Editing a minibinder against an acyl carrier protein

The starting design is a helical minibinder of 93 residues with no reliably predicted position on its target, an acyl carrier protein from Paenibacillus. Nothing here is measured: structures and effects on binding are all computed.

Target: MSEQLKSQLHTLVGEIIEVDDFASDAHLSEELSIDSMMLIEIVARIEQRYQVKVAEELLPQMTSVDAIYSVVSGLLSGESEAAAGASE

Starting binder: NESDEELRRRREFFKGAVRFFLKEQYEKLVKKGYDPEKVKKVLEEIEDDIFEELEEAFKEAEGLPEEERRNELVLALRRILSKYHKIIEEALQ

A model of the two together, with the target as the first chain:
């Protein structure tokens, strides 16, 4: 369940940045040269696929697949409890 | 109408994304050694142009089904930011 989510997010990010082989903790902007265009596309796909709303204040902390996973799993587990972490 | 809050949230998100882009450009260019005041001036001048193009994209998308609207706005933002990324580079050469 949570492993599937992280794997899905890893694949989603990789498709947008056109890189298949990168660490889930790699800094997207510093190591993978992602820019704000790519990050916004990532967010839009996440919102569409998982039916969540990502506030713009979350953009600066979405710096790796691991960080994105933490944000998304928080949104999915409680909508208003993004900081509470994932359930199950 | 029901989507007014969603449209307002979407506008705020895209405006935040533009500000994030501009902050990213400022930090990158100053780190390269460009004059911070010149960089700030260039970025402030294009910010209004970006917001105008973004608002036009929102207006053009209003006639689309909700699912198509989201995708079209993302593509428009991608095009706008790519365009101005290039303009910034040329303005500072």
């Amino acid at each position: 369940m949570s492993e599937q989510l992280k794997s899905q997010l890893h694949t989603l990010v990789g498709e947008i940045i056109e890189v298949d082989d990168f660490a889930s903790d790699a800094h997207l902007s510093e190591e993978l040269s992602i820019d704000s265009m790519m990050l916004i596309e990532i967010v839009a796909r996440i919102e569409q696929r998982y039916q969540v709303k990502v506030a713009e204040e979350l953009l600066p902390q979405m710096t790796s697949v691991d960080a994105i996973y933490s944000v998304v799993s928080g949104l999915l587990s409680g909508e208003s409890e993004a900081a509470a972490g994932a359930s199950e | 109408n029901e989507s007014d809050e969603e449209l307002r949230r979407r506008r705020e998100f895209f405006k935040g994304a533009v500000r994030f882009f501009l902050k990213e450009q400022y930090e990158k260019l100053v780190k390269k050694g460009y004059d911070p005041e010149k960089v700030k001036k260039v970025l402030e001048e294009i910010e209004d142009d970006i917001f105008e193009e973004l608002e036009e994209a929102f207006k053009e998308a209003e006639g689309l089904p909700e699912e198509e609207r989201r995708n079209e706005l993302v593509l428009a933002l991608r095009r706008i930011l790519s365009k101005y990324h290039k303009i910034i580079e040329e303005a500072l050469q």

Each mutant edits the best binder so far, called the parent, and only improvements are carried forward.

Could R10→K + F21→S + L77→I boost affinity?

Result: No, predicted binding stays about level. Neither parent nor mutant settles into a clear pose, so contacts cannot explain these edits to helices 1 and 3.

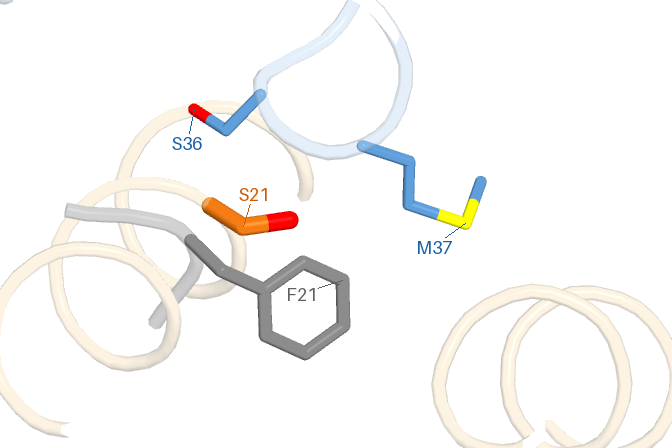
F21→S near target S36 and M37, with the old side chain gray, the new one orange and target residues blue. These views use one predicted model apiece and draw its polar contacts as dashes; only those that persist from model to model count as bonds in the text.

What is the verdict on F13→I?

Result: Predicted to be detrimental. Helix 1 trades an aromatic ring for a smaller, branched side chain, but without a dependable pose the cause is unclear.

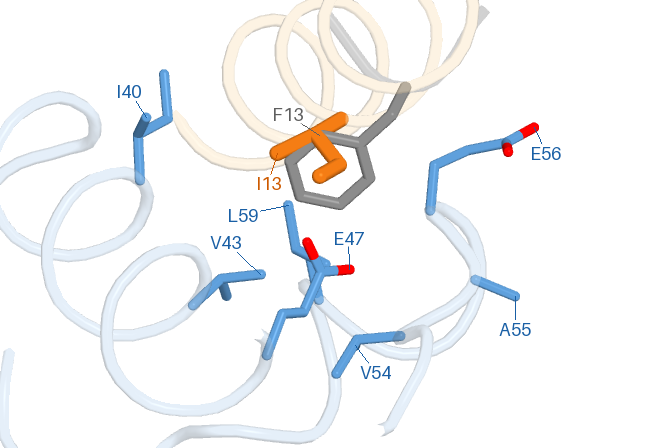
F13→I near target V43, E56 and L59.

Which direction does binding move with E6→K?

Result: Downward, in the prediction. This reverses a charge early in helix 1. The binder's placement remains uncertain, so no particular contact can be blamed.

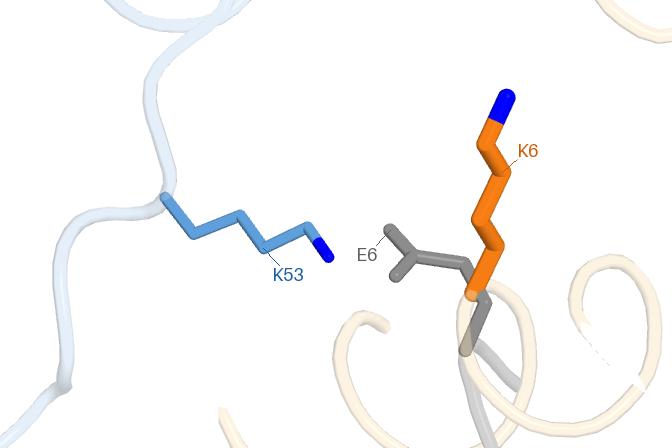
E6→K near target K53.

How does R78→L affect the favorability of binding?

Result: Computed favorability rises sharply, and this mutant becomes the parent. The binder now has a defined pose, with L78 on helix 3 against target M37, I40 and E41. Leucine probably suits this largely greasy patch better than a charged arginine, which is costly to bury.

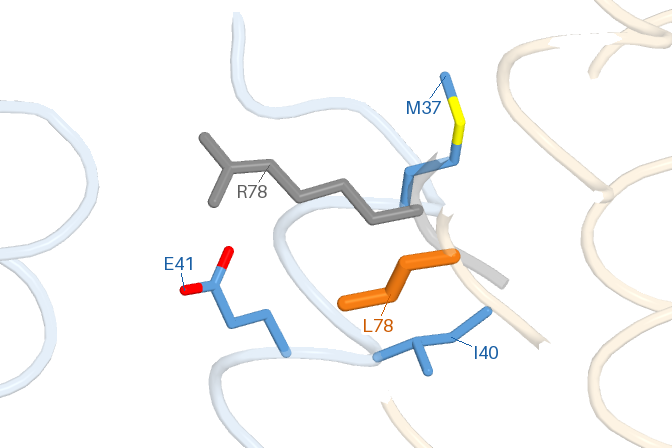
R78→L near target M37, I40 and E41.

Does A17→N + F21→L + L78→M enhance binding?

Result: No, predicted binding falls steeply. In the parent, A17 rests on target I40, F21 on target M37, and L78 on both. The mutant loses its clear pose, plausibly because this hydrophobic cluster is disturbed, though no edit can be singled out.

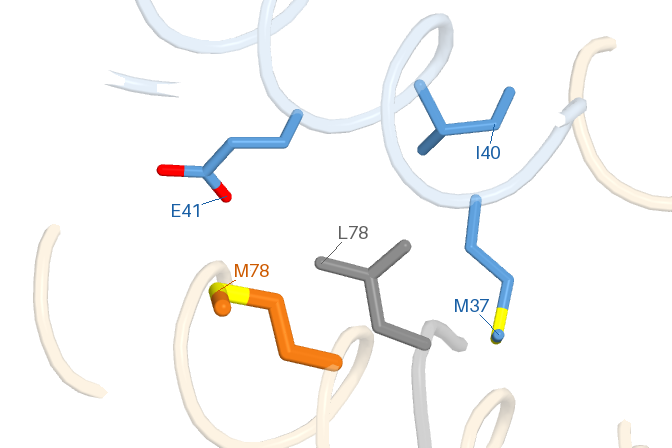
L78→M near target M37, I40 and E41.

Is E12→K + R70→H + L81→M affinity-enhancing, reducing or neutral?

Result: Neutral, as modelled. K12 gains a salt bridge to target E56, and position 81 stays against target M37. H70 gives up arginine's links to target E47 and the A44 backbone, while binder R9 picks up E47. Gains and losses may cancel.

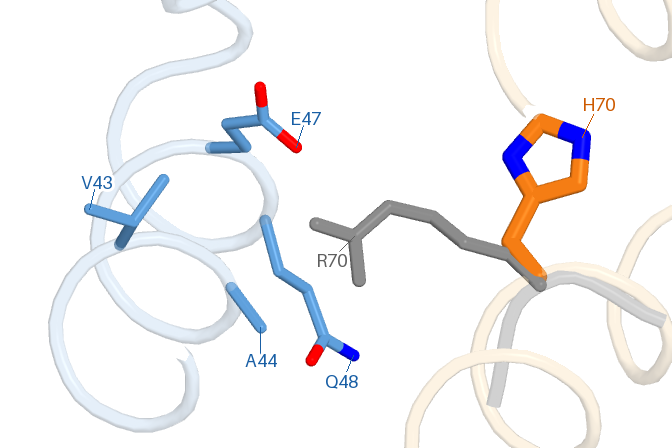
R70→H near target A44 and E47.

Could F21→W strengthen binding?

Result: No, it likely weakens it. The larger ring still meets target M37, but contacts shift elsewhere. Binder R70 loses its salt bridge to target E47, and binder L78 and H85 leave target I40 and M37, respectively. New packing on target Q48 and I40 apparently fails to compensate.

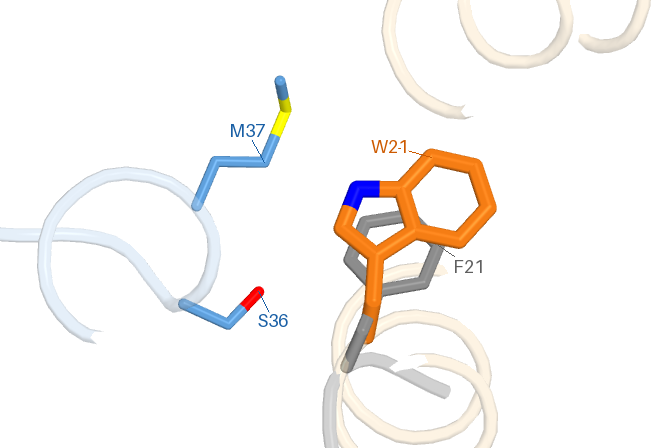
F21→W near target S36 and M37.

What is the verdict on F13→M + F21→T?

Result: Strongly detrimental, by prediction. The parent's F13 lies against target V43, A55, E56 and L59, while its F21 covers target M37. Replacing both rings leaves no reliable pose, perhaps because too much nonpolar surface goes at once.

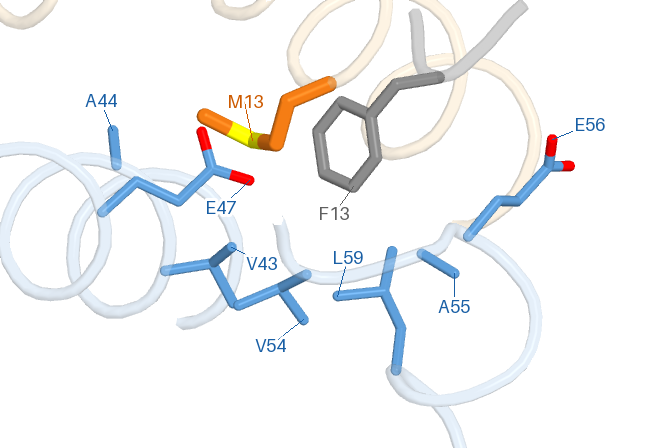
F13→M near target V43, A55, E56 and L59.

Which way does binding move with F13→L + A17→K + R70→Q?

Result: Predicted binding moves upward, making this the parent. L13 leaves the phenylalanine's patch for target K53. K17 lies along target I40 and A44 and forms a salt bridge with E47, which position 70 releases as its glutamine settles against target Q48. Lysine seems well suited here, offering a greasy stem and a charged tip, although the edits share the credit.

Elsewhere, binder R19 pairs with target E56, binder F20 shifts from target S36 to I40, and binder E24 loses its contact with target D35 and its hydrogen bond to the S36 backbone.

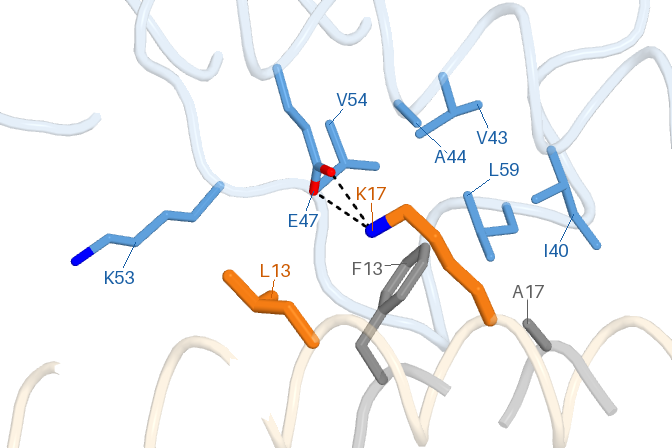
F13→L + A17→K near target I40, A44, E47 and K53.

How does F21→W + E24→D affect the favorability of binding?

Result: It goes up in the model, and both edits join the parent. W21 reaches target I40 as well as M37, the shorter D24 hydrogen-bonds to target S36, and binder F20 returns to that serine. Tryptophan alone was unfavorable in an earlier parent, so its value probably depends on D24 or the intervening edits.

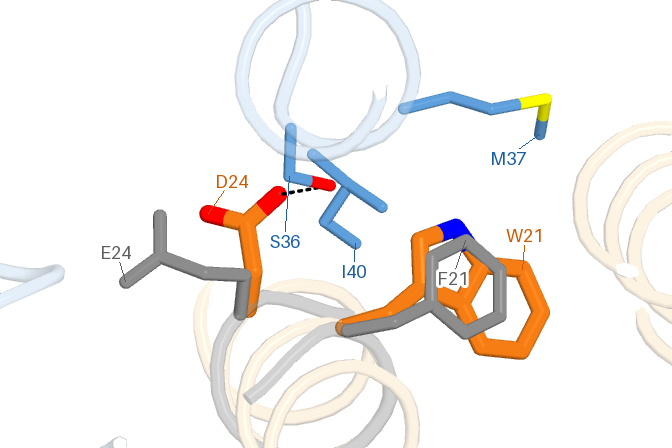
F21→W + E24→D near target S36, M37 and I40.

Does R9→E + E72→K + Y84→H enhance binding?

Result: No, predicted binding is essentially unaltered. E9 adds a salt bridge to target K53, which R9 already touches, while positions 72 and 84 make no lasting target contact. Competition from water may make the new pair worth little.

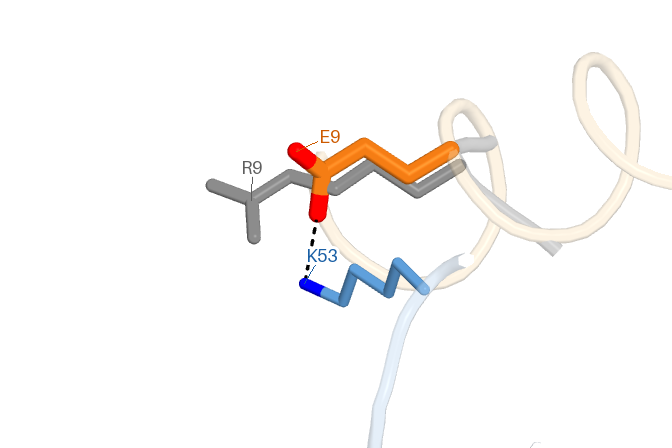
R9→E near target K53.

How should R9→E + K32→A + N71→E be categorized?

Result: As affinity-neutral, by prediction. E9 again pairs with target K53, and position 32 stays off the interface. E71 turns a hydrogen bond with target R45 into a salt bridge and also hydrogen-bonds to target Q48. These contacts, and extra packing on target V43 and I40, bring no evident gain.

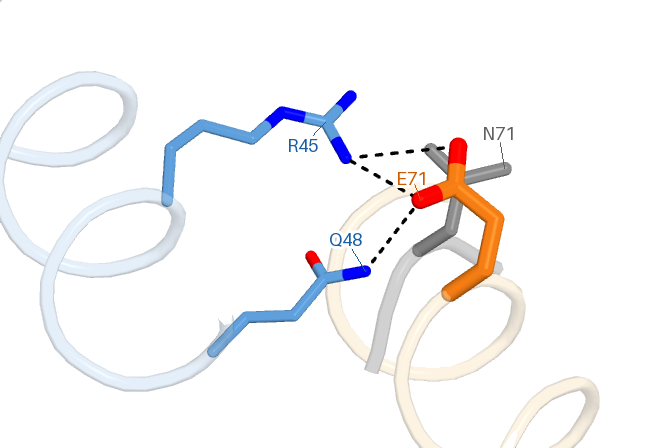
N71→E near target R45 and Q48.

Could E67→D boost affinity?

Result: No, binding likely stays level. This helix 3 edit shortens the side chain but keeps its charge, and either acid only grazes target Q48.

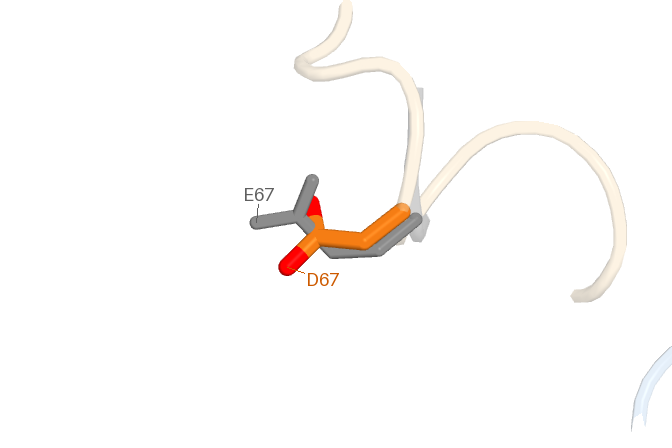
E67→D, with no target residue close enough to draw.

And the verdict on V74→I?

Result: Predicted to be neutral. Valine on helix 3 already rests against target A44 and R45. Isoleucine extends to target Q48, but an extra carbon against a polar residue probably adds little.

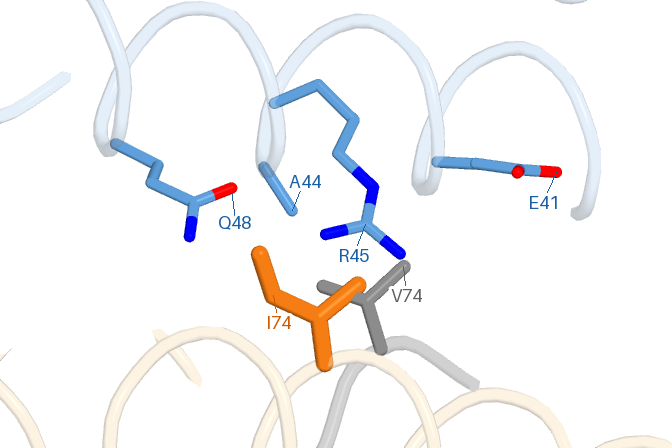
V74→I near target A44, R45 and Q48.

Where does binding go with D24→G?

Result: Far downward, in the prediction. Glycine loses aspartate's hydrogen bond and nearly all contact with target S36. This lone edit suggests that D24 is an anchor, though glycine may also loosen helix 1.

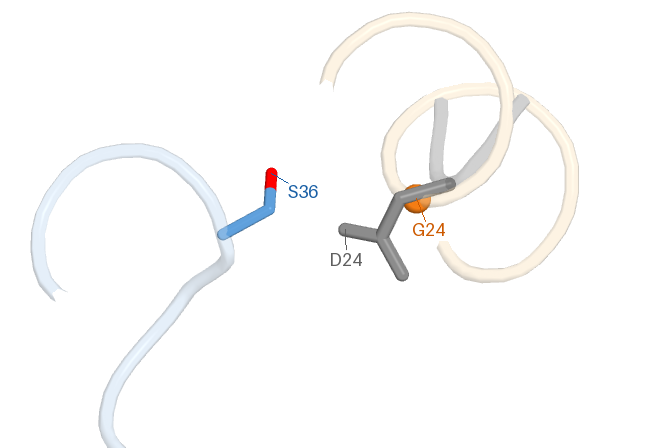
D24→G near target S36.

How does binding favorability respond to R9→E + L43→V?

Result: It is computed to be about the same. The salt bridge from E9 to target K53 reappears, and position 43 on helix 2 stays off the interface. Binder K17, L77 and L81 gain packing around target V43 and I40 while binder F20 leaves target S36, apparently without net benefit.

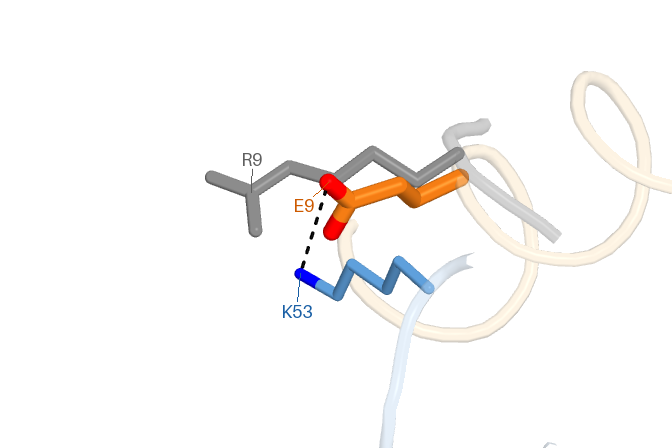
R9→E beside target K53.

Does the D48→K mutant enhance binding?

Result: No, expected binding hardly changes. Neither side chain on helix 2 holds a contact with the target, which probably explains why the charge reversal is tolerated.

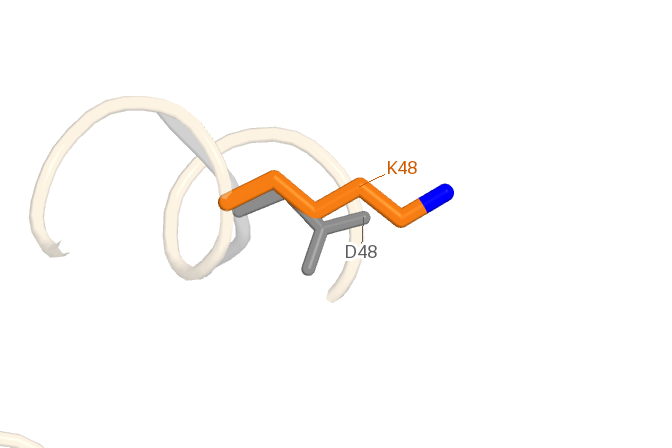
D48→K, with no target residue within drawing range.

Is G16→R + D24→S + Q70→L affinity-enhancing, reducing or neutral?

Result: Strongly affinity-reducing, as modelled. The pose becomes uncertain. In the parent, G16 skims target E56 and L59, where arginine might not fit. Binder D24 and Q70 hydrogen-bond to target S36 and the A44 backbone, respectively; serine may not preserve the first bond, and a leucine side chain cannot make the second. Any of the edits could be responsible.

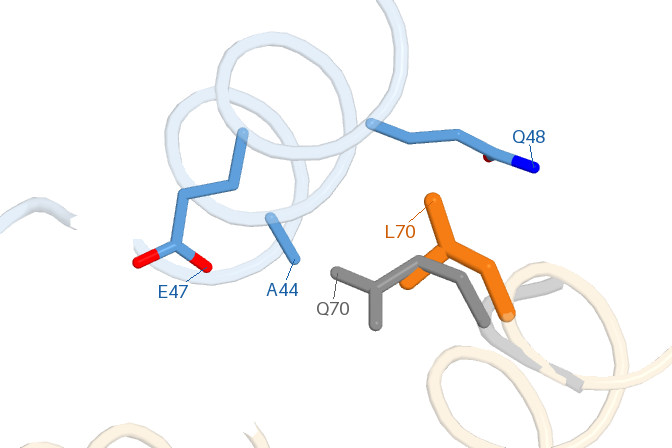
Q70→L near target A44, E47 and Q48, with the mutant laid onto the parent's pose.

Could S82→A tighten binding?

Result: No, it likely stays level. Both small side chains on helix 3 merely brush target M37, so the hydroxyl seems dispensable.

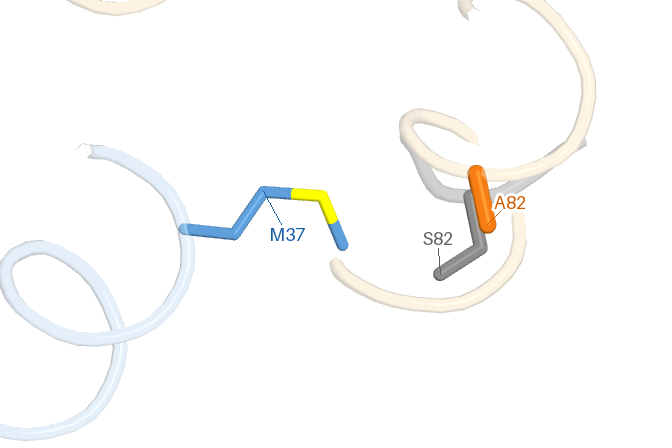
S82→A near target M37.

The best design overall carries F13→L + A17→K + F21→W + E24→D + R70→Q + R78→L. It has a confidently modelled interface and is predicted to bind far better than the start.

Final binder: NESDEELRRRRELFKGKVRFWLKDQYEKLVKKGYDPEKVKKVLEEIEDDIFEELEEAFKEAEGLPEEERQNELVLALLRILSKYHKIIEEALQ

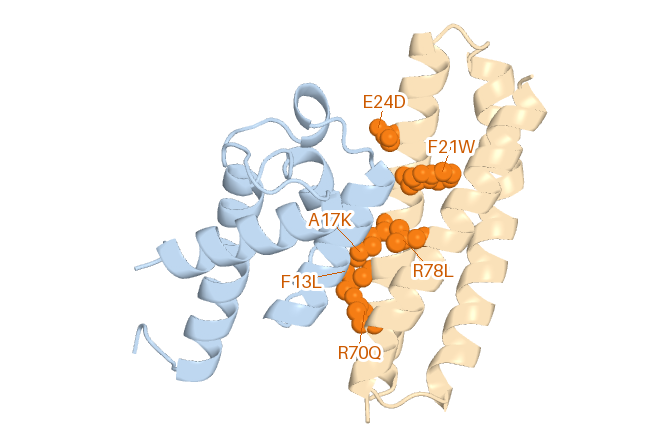
The final complex, with the target pale blue, the binder pale orange and side chains that differ from the start as orange spheres.

Against this target, the predictions favor hydrophobic side chains from binder helices 1 and 3 gathered around target M37 and I40. Binder W21 covers both, L81 meets M37, and F20 spans target S36, L39, I40, L59 and P60. Leucine at binder position 78 gives the clearest individual gain, although it ends up against target E41. Valine or isoleucine serves at binder position 74.

Around that core, the predictions favor well-placed polar groups: binder D24 for target S36, positive K17 and R19 for target E47 and E56, and hydrogen-bonding Q70 and N71 for the target's A44 backbone and R45. Extra salt bridges at the rim and edits away from the interface offer little. The predictions argue against arginine at binder position 78, glycine at 24, and removing the rings at 13 and 21 together. They also suggest judging a large ring at 21 alongside its neighbors.